# Side-chain substitutions in an antibody Fv against an XRE family regulator

The target is an XRE family transcriptional regulator from Bacteroidales.

Target sequence, possibly one domain of the protein: MTITQDGINITKRFFEAIEILRLDKYIRGVQTFTRNHGINYWNMMTIRKEPDKHILKPEYILWLCDDYNISLEWIMNGNGMFYKSKHNHD

Starting Fv, numbered sequentially along each chain: VH: EVQLVESGGGLVQPGGSLRLSCAASGFSVTSYAIHWVRQAPGKGLEWVAATFIDLGESTYADSVKGRFTISADTSKNTAYLQMNSLRAEDTAVYYCARPSKETGGAFAYWGQGTLVTVSS VL: DIQMTQSPSSLSASVGDRVTITCRASQSINNDLAWYQQKPGKAPKLLIYSASNLQSGVPSRFSGSRSGTDFTLTISSLQPEDFATYYCQQILDIITFGQGTKVEIK

Predicted structure:
């Protein structure tokens, strides 16, 4: 199975987001997220180890962003601020 | 051929320490989670601990947390289970085990086991 | 923590019998359930992973199924080499095993 560089980069930003959340003290690590959603921890760690060989499910991205107010655009293409802005003024 | 070989078991007094080895061949210990599972004589299987050596991440069963530590020597392709503050209830055959990529974390490969006896 | 309640603890059967063993999880574990066979003095051998997938090299008389949190291992026609102890294992996070089922010759 061939995973594109875009797919690899999205997966890497997903795990970067988890590390940012840990440093910001919102979570203790990957296990916080996997337990909250009933996700197999061991499979998630396999995706983390080999992002070029294992597909991250797109709903994981949606759930992480919804749980912690993370910009979907930041995960998908690295653009903009990490957290969603609450203020949109001129 | 994938193989796992445990060693280092033996007789130890309560409160003592012992280090078990899991020597791997046919794969790198950095490529898969390495698990430890124990079985007391005449009893069932109990998961003990796991590690992702390359990530430096380990998870422990509550019964051993704070007493057991996983480590590795990648140059020897070997994982270790350091067991401290041993108790009689730690008496068991200790297995190391590894999943395969497709088995959802299930243990496709097991060693032969090494016996640890904790007795005064 | 997720408890796995395995039943029966033991059973007696004859060669050719259909054997069923069940495990119930204390909460949802999706399909993250494996079955193992263990013979005396040997390490366990993986039979079924992801609730229903047959491990390579395991005879097709072994099968696994799920209904909610209830999981079943079936041996369609028991053979002499199948007299052993069987364990279920949940693998969602912190791993736990059922207590085992000893299958004995009648």

None of these binders has been made or assayed, so every structure and binding effect here is a computed prediction.

## 1. VL Ile91Leu

VL Ile91Leu is predicted to be tolerated, with no real gain, so the starting design remains the current lead. This CDR-L3 residue hydrogen-bonds to target Asn40 through its backbone, and leucine does the same. A backbone bond can survive an exchange between side chains of similar size and hydrophobicity.

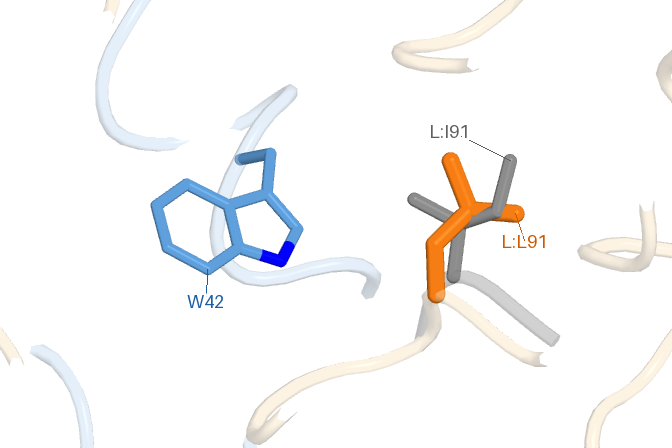
VL Ile91Leu near target Trp42, with the old side chain in gray, the new one in orange and the target in blue. Each close-up shows one of several predicted models, with close polar atoms joined by dashes; the text counts only contacts that most of the models share.

## 2. VH Gly104Ala

In CDR-H3, VH Gly104Ala is computed to be neutral and is not kept. Glycine only grazes target Asn40 and Asn43, and alanine grazes Asn43 alone. The added methyl group seems to find little to bury itself against.

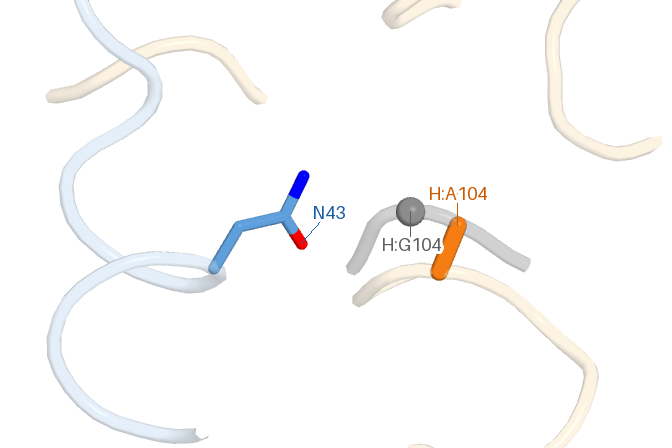
VH Gly104Ala beside target Asn43.

## 3. VH Leu55Arg and VL Asp93Asn

Together, VH Leu55Arg and VL Asp93Asn are predicted to be severely damaging. In the current lead, VH Leu55 in CDR-H2 rests against target Lys49, while VL Asp93 in CDR-L3 forms a salt bridge with target Arg35. The candidate cannot be placed reliably on the target. An arginine beside a lysine could cause repulsion, and asparagine cannot form a salt bridge, but this pair does not separate the two effects.

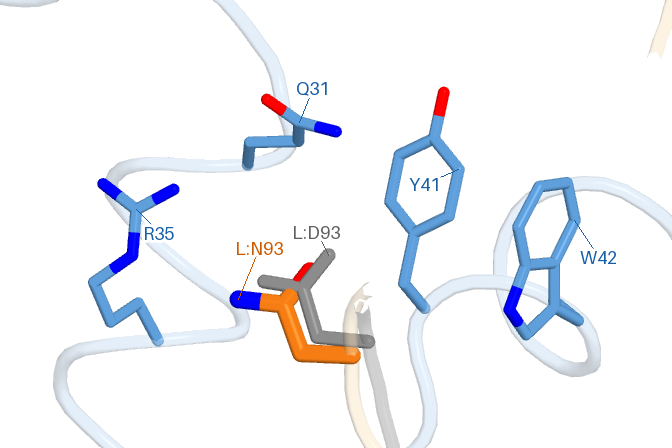
VL Asp93Asn with target Gln31, Arg35, Tyr41 and Trp42.

## 4. VL Asp93Asn

On its own, VL Asp93Asn is predicted to be tolerated, though it does not displace the current lead. Asparagine still lies against target Arg35 but gives up the salt bridge, a hydrogen bond to target Gln31 and a backbone bond to target Trp42. New contacts elsewhere may compensate, including a hydrogen bond from VH Thr59 to target Tyr41. The previous loss therefore probably involves VH Arg55, alone or in combination.

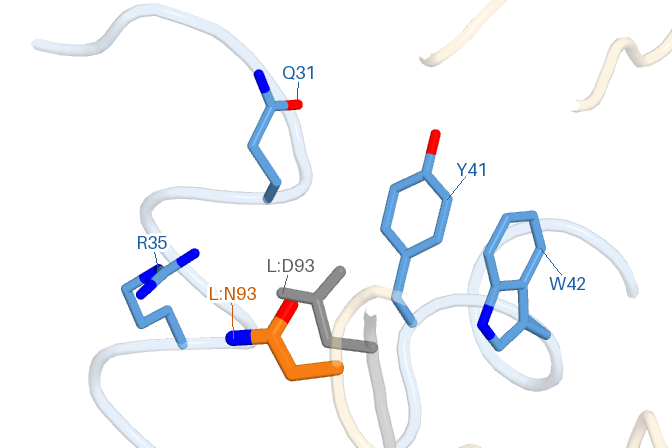
VL Asp93Asn among target Gln31, Arg35, Tyr41 and Trp42.

## 5. VH Lys101Arg

VH Lys101Arg is computed to be favorable, and this candidate becomes the current lead. The CDR-H3 salt bridge to target Glu50 persists, and VH Asp54 gains packing against target Lys49. Arginine also comes close to the like-charged target Lys53. Its broad guanidinium group may engage the glutamate well enough to outweigh that repulsion.

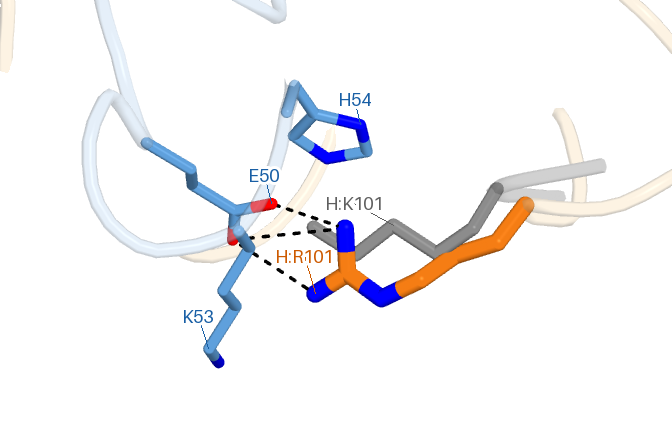
VH Lys101Arg with target Glu50, Lys53 and His54.

## 6. VL Asp93Arg

The charge reversal VL Asp93Arg is predicted to be severely damaging. Aspartate engages target Gln31, Arg35 and Trp42, whereas the arginine version yields no dependable model of the complex. Since neutral asparagine is tolerated in the starting design, the likely trouble is a long, positive side chain facing target Arg35, more than the missing salt bridge.

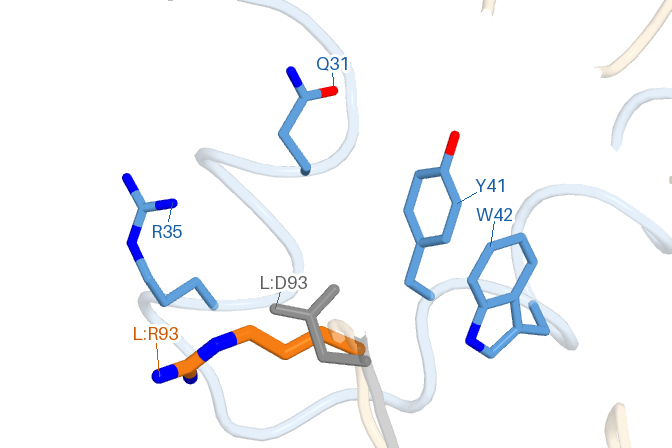
VL Asp93Arg with target Gln31, Arg35, Tyr41 and Trp42.

## 7. VH Ser31Trp and VL Asp93Asn

Pairing VH Ser31Trp with VL Asp93Asn is computed to be strongly unfavorable. VH Ser31 in CDR-H1 only brushes target Lys49 and Glu50, and the candidate has no trustworthy binding geometry to compare. Tryptophan may be too bulky there, especially once the salt bridge to target Arg35 is gone. It is not tried alone, so its share is uncertain.

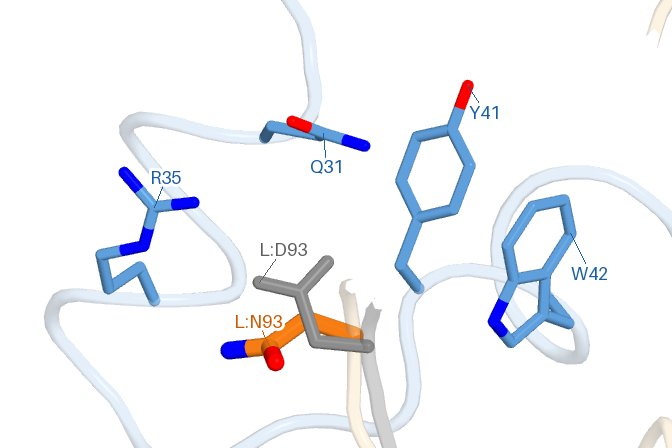
VL Asp93Asn near target Gln31, Arg35, Tyr41 and Trp42.

## 8. VH Arg101Lys and VL Asp32Ser

The combination of VH Arg101Lys and VL Asp32Ser is computed to be unfavorable. Lysine keeps the salt bridge to target Glu50. In CDR-L1, serine keeps a hydrogen bond to target Asn40 but no longer packs against it, and several other contacts shift. Undoing the favorable arginine substitution could account for the decline, which leaves the effect of serine unresolved.

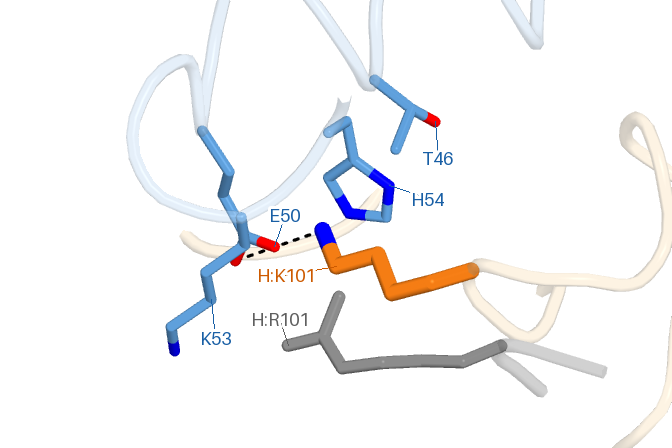
VH Arg101Lys with target Thr46, Glu50, Lys53 and His54.

## 9. VL Leu92Val

VL Leu92Val is predicted to be damaging. This CDR-L3 position retains its main-chain hydrogen bond with the backbone of target Tyr41, but valine loses the packing against target Asn40, probably because it is too short. The bond from VL Asn30 to the backbone of target Gly38 also disappears, as does VH Leu55's packing against target Lys49.

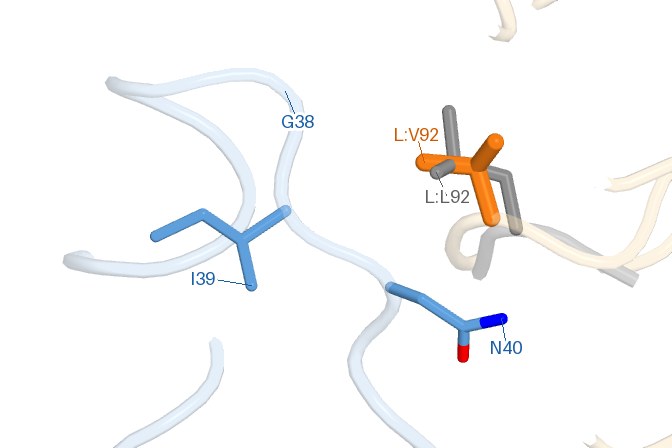
VL Leu92Val beside target Gly38, Ile39 and Asn40.

## 10. VL Ile94Thr

Further along CDR-L3, VL Ile94Thr is computed to be unfavorable. Both side chains make only glancing contact with target Gln31 and Arg35, and threonine also skims target Trp42. These contacts do not explain the decline.

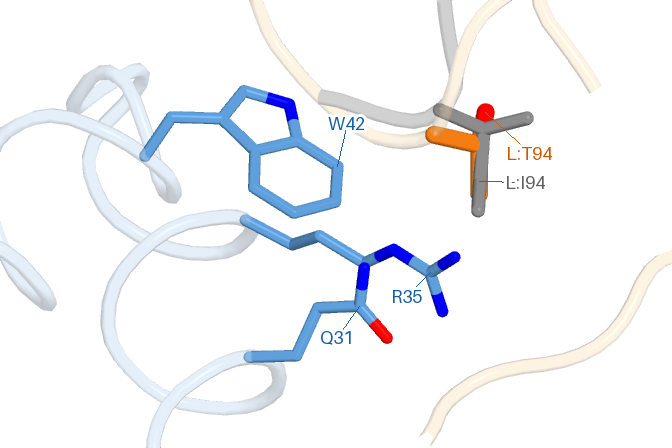
VL Ile94Thr with target Gln31, Arg35 and Trp42.

## 11. VL Leu92Phe

VL Leu92Phe is predicted to be advantageous and joins VH Arg101 in the current lead. Where leucine covers only target Asn40, phenylalanine lies across the target loop of Gly38, Ile39 and Asn40, preserving the backbone bond with Tyr41. VL Ile91 also gains packing against target Trp42, although VL Asn30 loses its bond to target Gly38. The progression from valine through leucine to phenylalanine suggests that covering more of this loop helps.

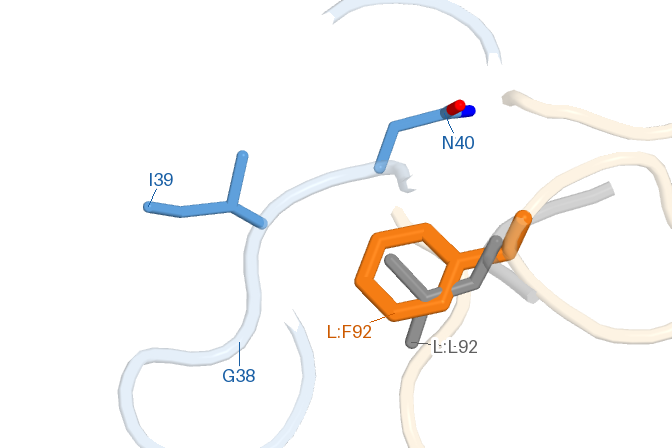
VL Leu92Phe beside target Gly38, Ile39 and Asn40.

## 12. VH Asp54Asn and VL Ile91Ala

Introducing VH Asp54Asn with VL Ile91Ala is predicted to be damaging. In CDR-H2, asparagine still touches target Lys49 but lacks the charge for aspartate's salt bridge. Alanine keeps the backbone bond to target Asn40 and loses the packing against target Trp42. Either loss could contribute.

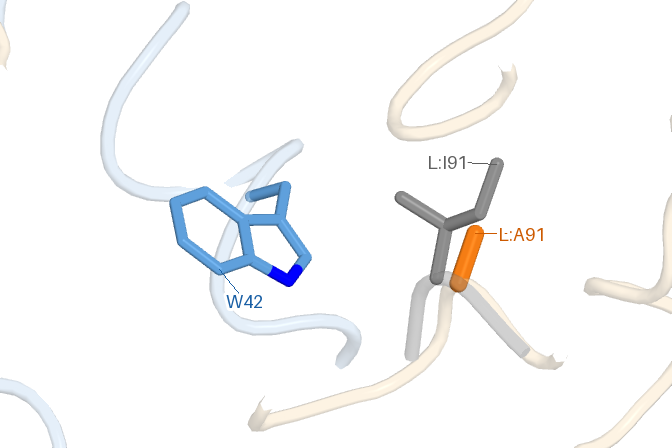
VL Ile91Ala near target Trp42.

## 13. VL Ile95Leu

VL Ile95Leu is computed to be unfavorable. The CDR-L3 isoleucine sits against target Trp42, while leucine hardly reaches it, and VL Ile91 loses its packing on that ring too. The two side chains are isomers, so the position of the branch probably matters for the fit against the indole.

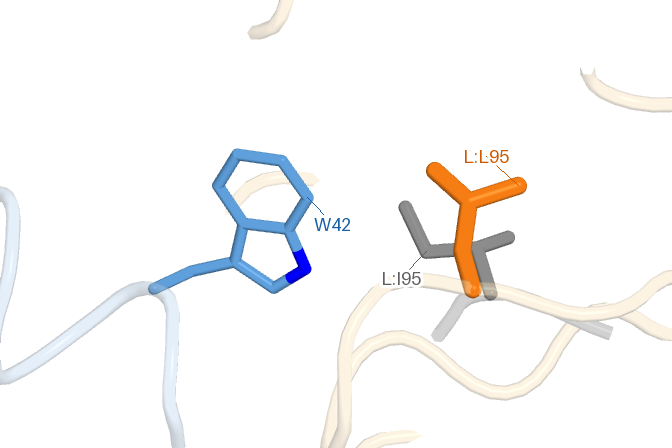
VL Ile95Leu near target Trp42.

## 14. VL Ile91Asn

The substitution VL Ile91Asn is predicted to be damaging. Once again the backbone bond to target Asn40 survives while the packing against target Trp42 is lost. A polar amide appears to be a poorer partner for the ring than an aliphatic chain, consistent with leucine being tolerated in the starting design.

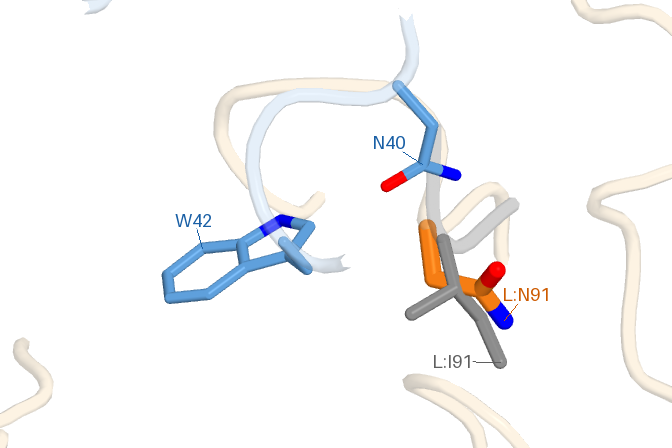
VL Ile91Asn with target Asn40 and Trp42.

## 15. VH Leu55Val and VL Ile91Phe

Made together, VH Leu55Val and VL Ile91Phe are computed to be strongly unfavorable. Leucine spans target Arg48 and Lys49, whereas valine reaches only Arg48. Phenylalanine holds the backbone bond to target Asn40 but, despite its size, does not reproduce isoleucine's packing against target Trp42. Both may be mismatches of shape, and neither can be singled out.

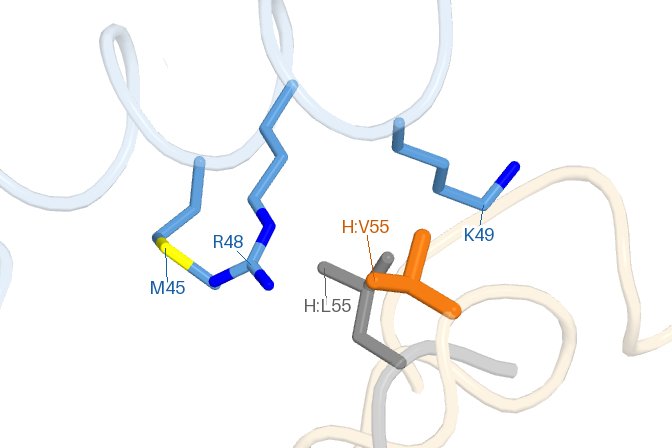
VH Leu55Val with target Met45, Arg48 and Lys49.

## 16. VH Asp54Glu and VL Phe92Val

VH Asp54Glu combined with VL Phe92Val is predicted to be severely damaging. The current lead uses these positions for a salt bridge to target Lys49 and for covering target Gly38 through Asn40. No reliable complex emerges for the candidate. Valine's earlier result makes it a suspect, but the longer glutamate may also disturb the charge pair.

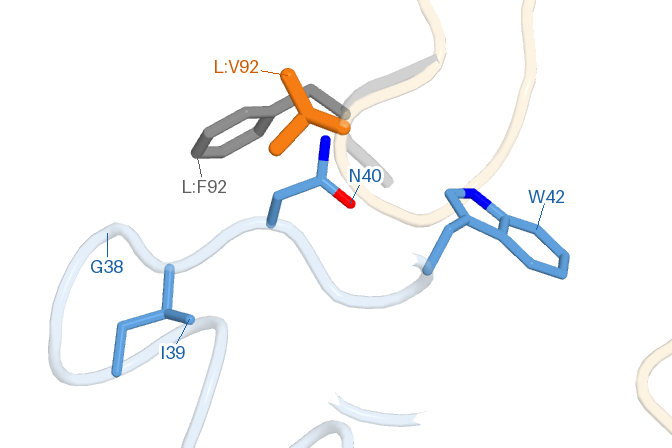
VL Phe92Val, superimposed on the earlier design's pose, with target Gly38, Ile39, Asn40 and Trp42.

## 17. VH Ser28Thr and VH Gly104Lys

Jointly, VH Ser28Thr and VH Gly104Lys are predicted to be advantageous, and both enter the current lead. Neither position, in CDR-H1 and CDR-H3 respectively, makes a persistent target contact before or after. The only new feature is that VH Arg101 is again close to the like-charged target Lys53. The contacts do not account for the gain, and neither substitution can be credited alone.

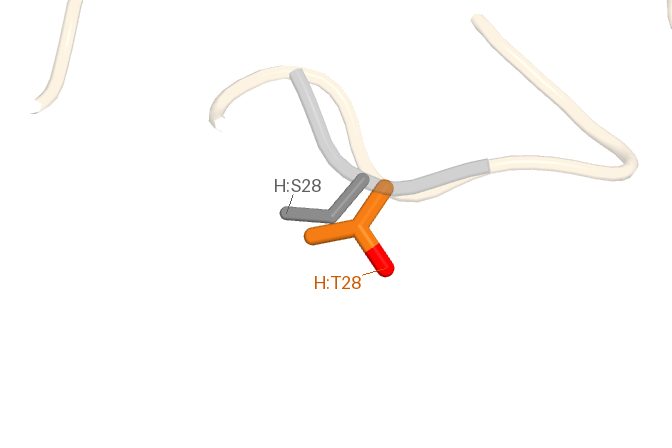
VH Ser28Thr, with no target residue near enough to be drawn.

## 18. VH Arg101Ser and VL Phe92Met

The pairing of VH Arg101Ser and VL Phe92Met is computed to be strongly unfavorable. Serine gives up the salt bridge to target Glu50 and makes a backbone hydrogen bond to target His54. Methionine keeps the contacts with target Asn40 and Tyr41 but leaves Gly38 and Ile39 uncovered. Both substitutions remove residues behind earlier gains, so both plausibly contribute.

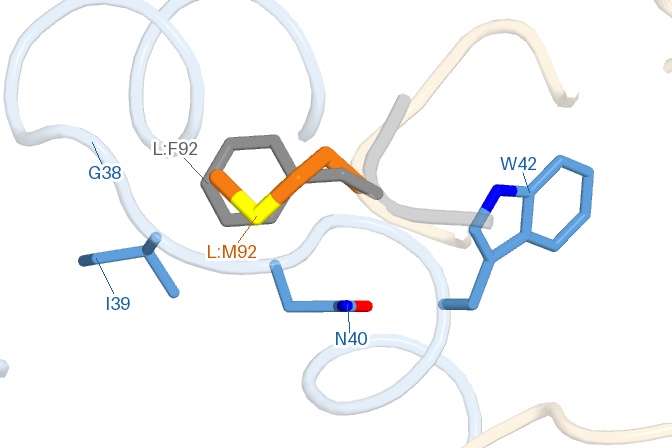
VL Phe92Met with target Gly38, Ile39, Asn40 and Trp42.

## The resulting design

Candidate 17 is the best overall, carrying VH Ser28Thr, VH Lys101Arg, VH Gly104Lys and VL Leu92Phe. Relative to the start, this set is computed to be strongly favorable, and the interface is modelled with confidence.

Final sequences: VH: EVQLVESGGGLVQPGGSLRLSCAASGFTVTSYAIHWVRQAPGKGLEWVAATFIDLGESTYADSVKGRFTISADTSKNTAYLQMNSLRAEDTAVYYCARPSRETKGAFAYWGQGTLVTVSS VL: DIQMTQSPSSLSASVGDRVTITCRASQSINNDLAWYQQKPGKAPKLLIYSASNLQSGVPSRFSGSRSGTDFTLTISSLQPEDFATYYCQQIFDIITFGQGTKVEIK

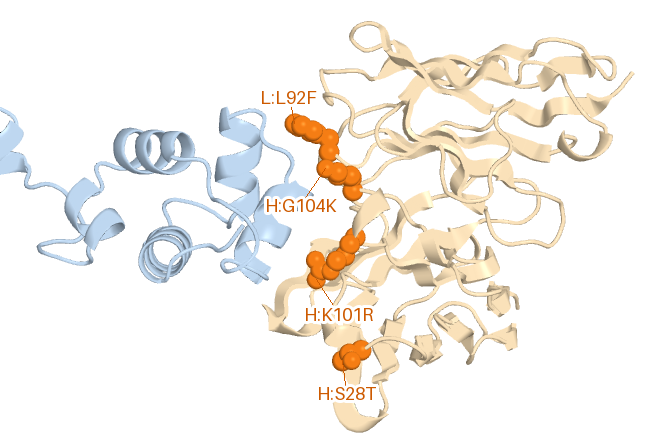
The whole final complex, with the target in pale blue, the binder in pale orange and side chains that differ from the start as orange spheres.

## What this target wants from a binder

The predictions favor a closely fitted pocket around target Trp42, built from VH His35, Trp47, Ala50 and Phe52 together with VL Ile91 and Ile95. VL position 91 suits a medium aliphatic side chain, and VL position 95 prefers isoleucine to leucine. At VL position 92, phenylalanine does best, apparently by covering target Gly38 through Asn40, while the CDR-L3 backbone hydrogen-bonds to target Asn40, Tyr41 and Trp42.

Around this core, the models favor complementary charges: VH Arg101 for target Glu50, VH Asp54 for target Lys49, and the unvaried VH Glu57 for target Arg48. VH Leu55 lies against those two basic residues. Opposite target Arg35, VL position 93 takes aspartate, with asparagine tolerated only as a lone substitution.

The predictions argue against a positive charge at VL position 93, a short side chain at VL position 92, and polar replacements for VL Ile91 or Ile94. Arginine at VH position 55 and tryptophan at VH position 31 also look risky, though that evidence comes only from paired substitutions.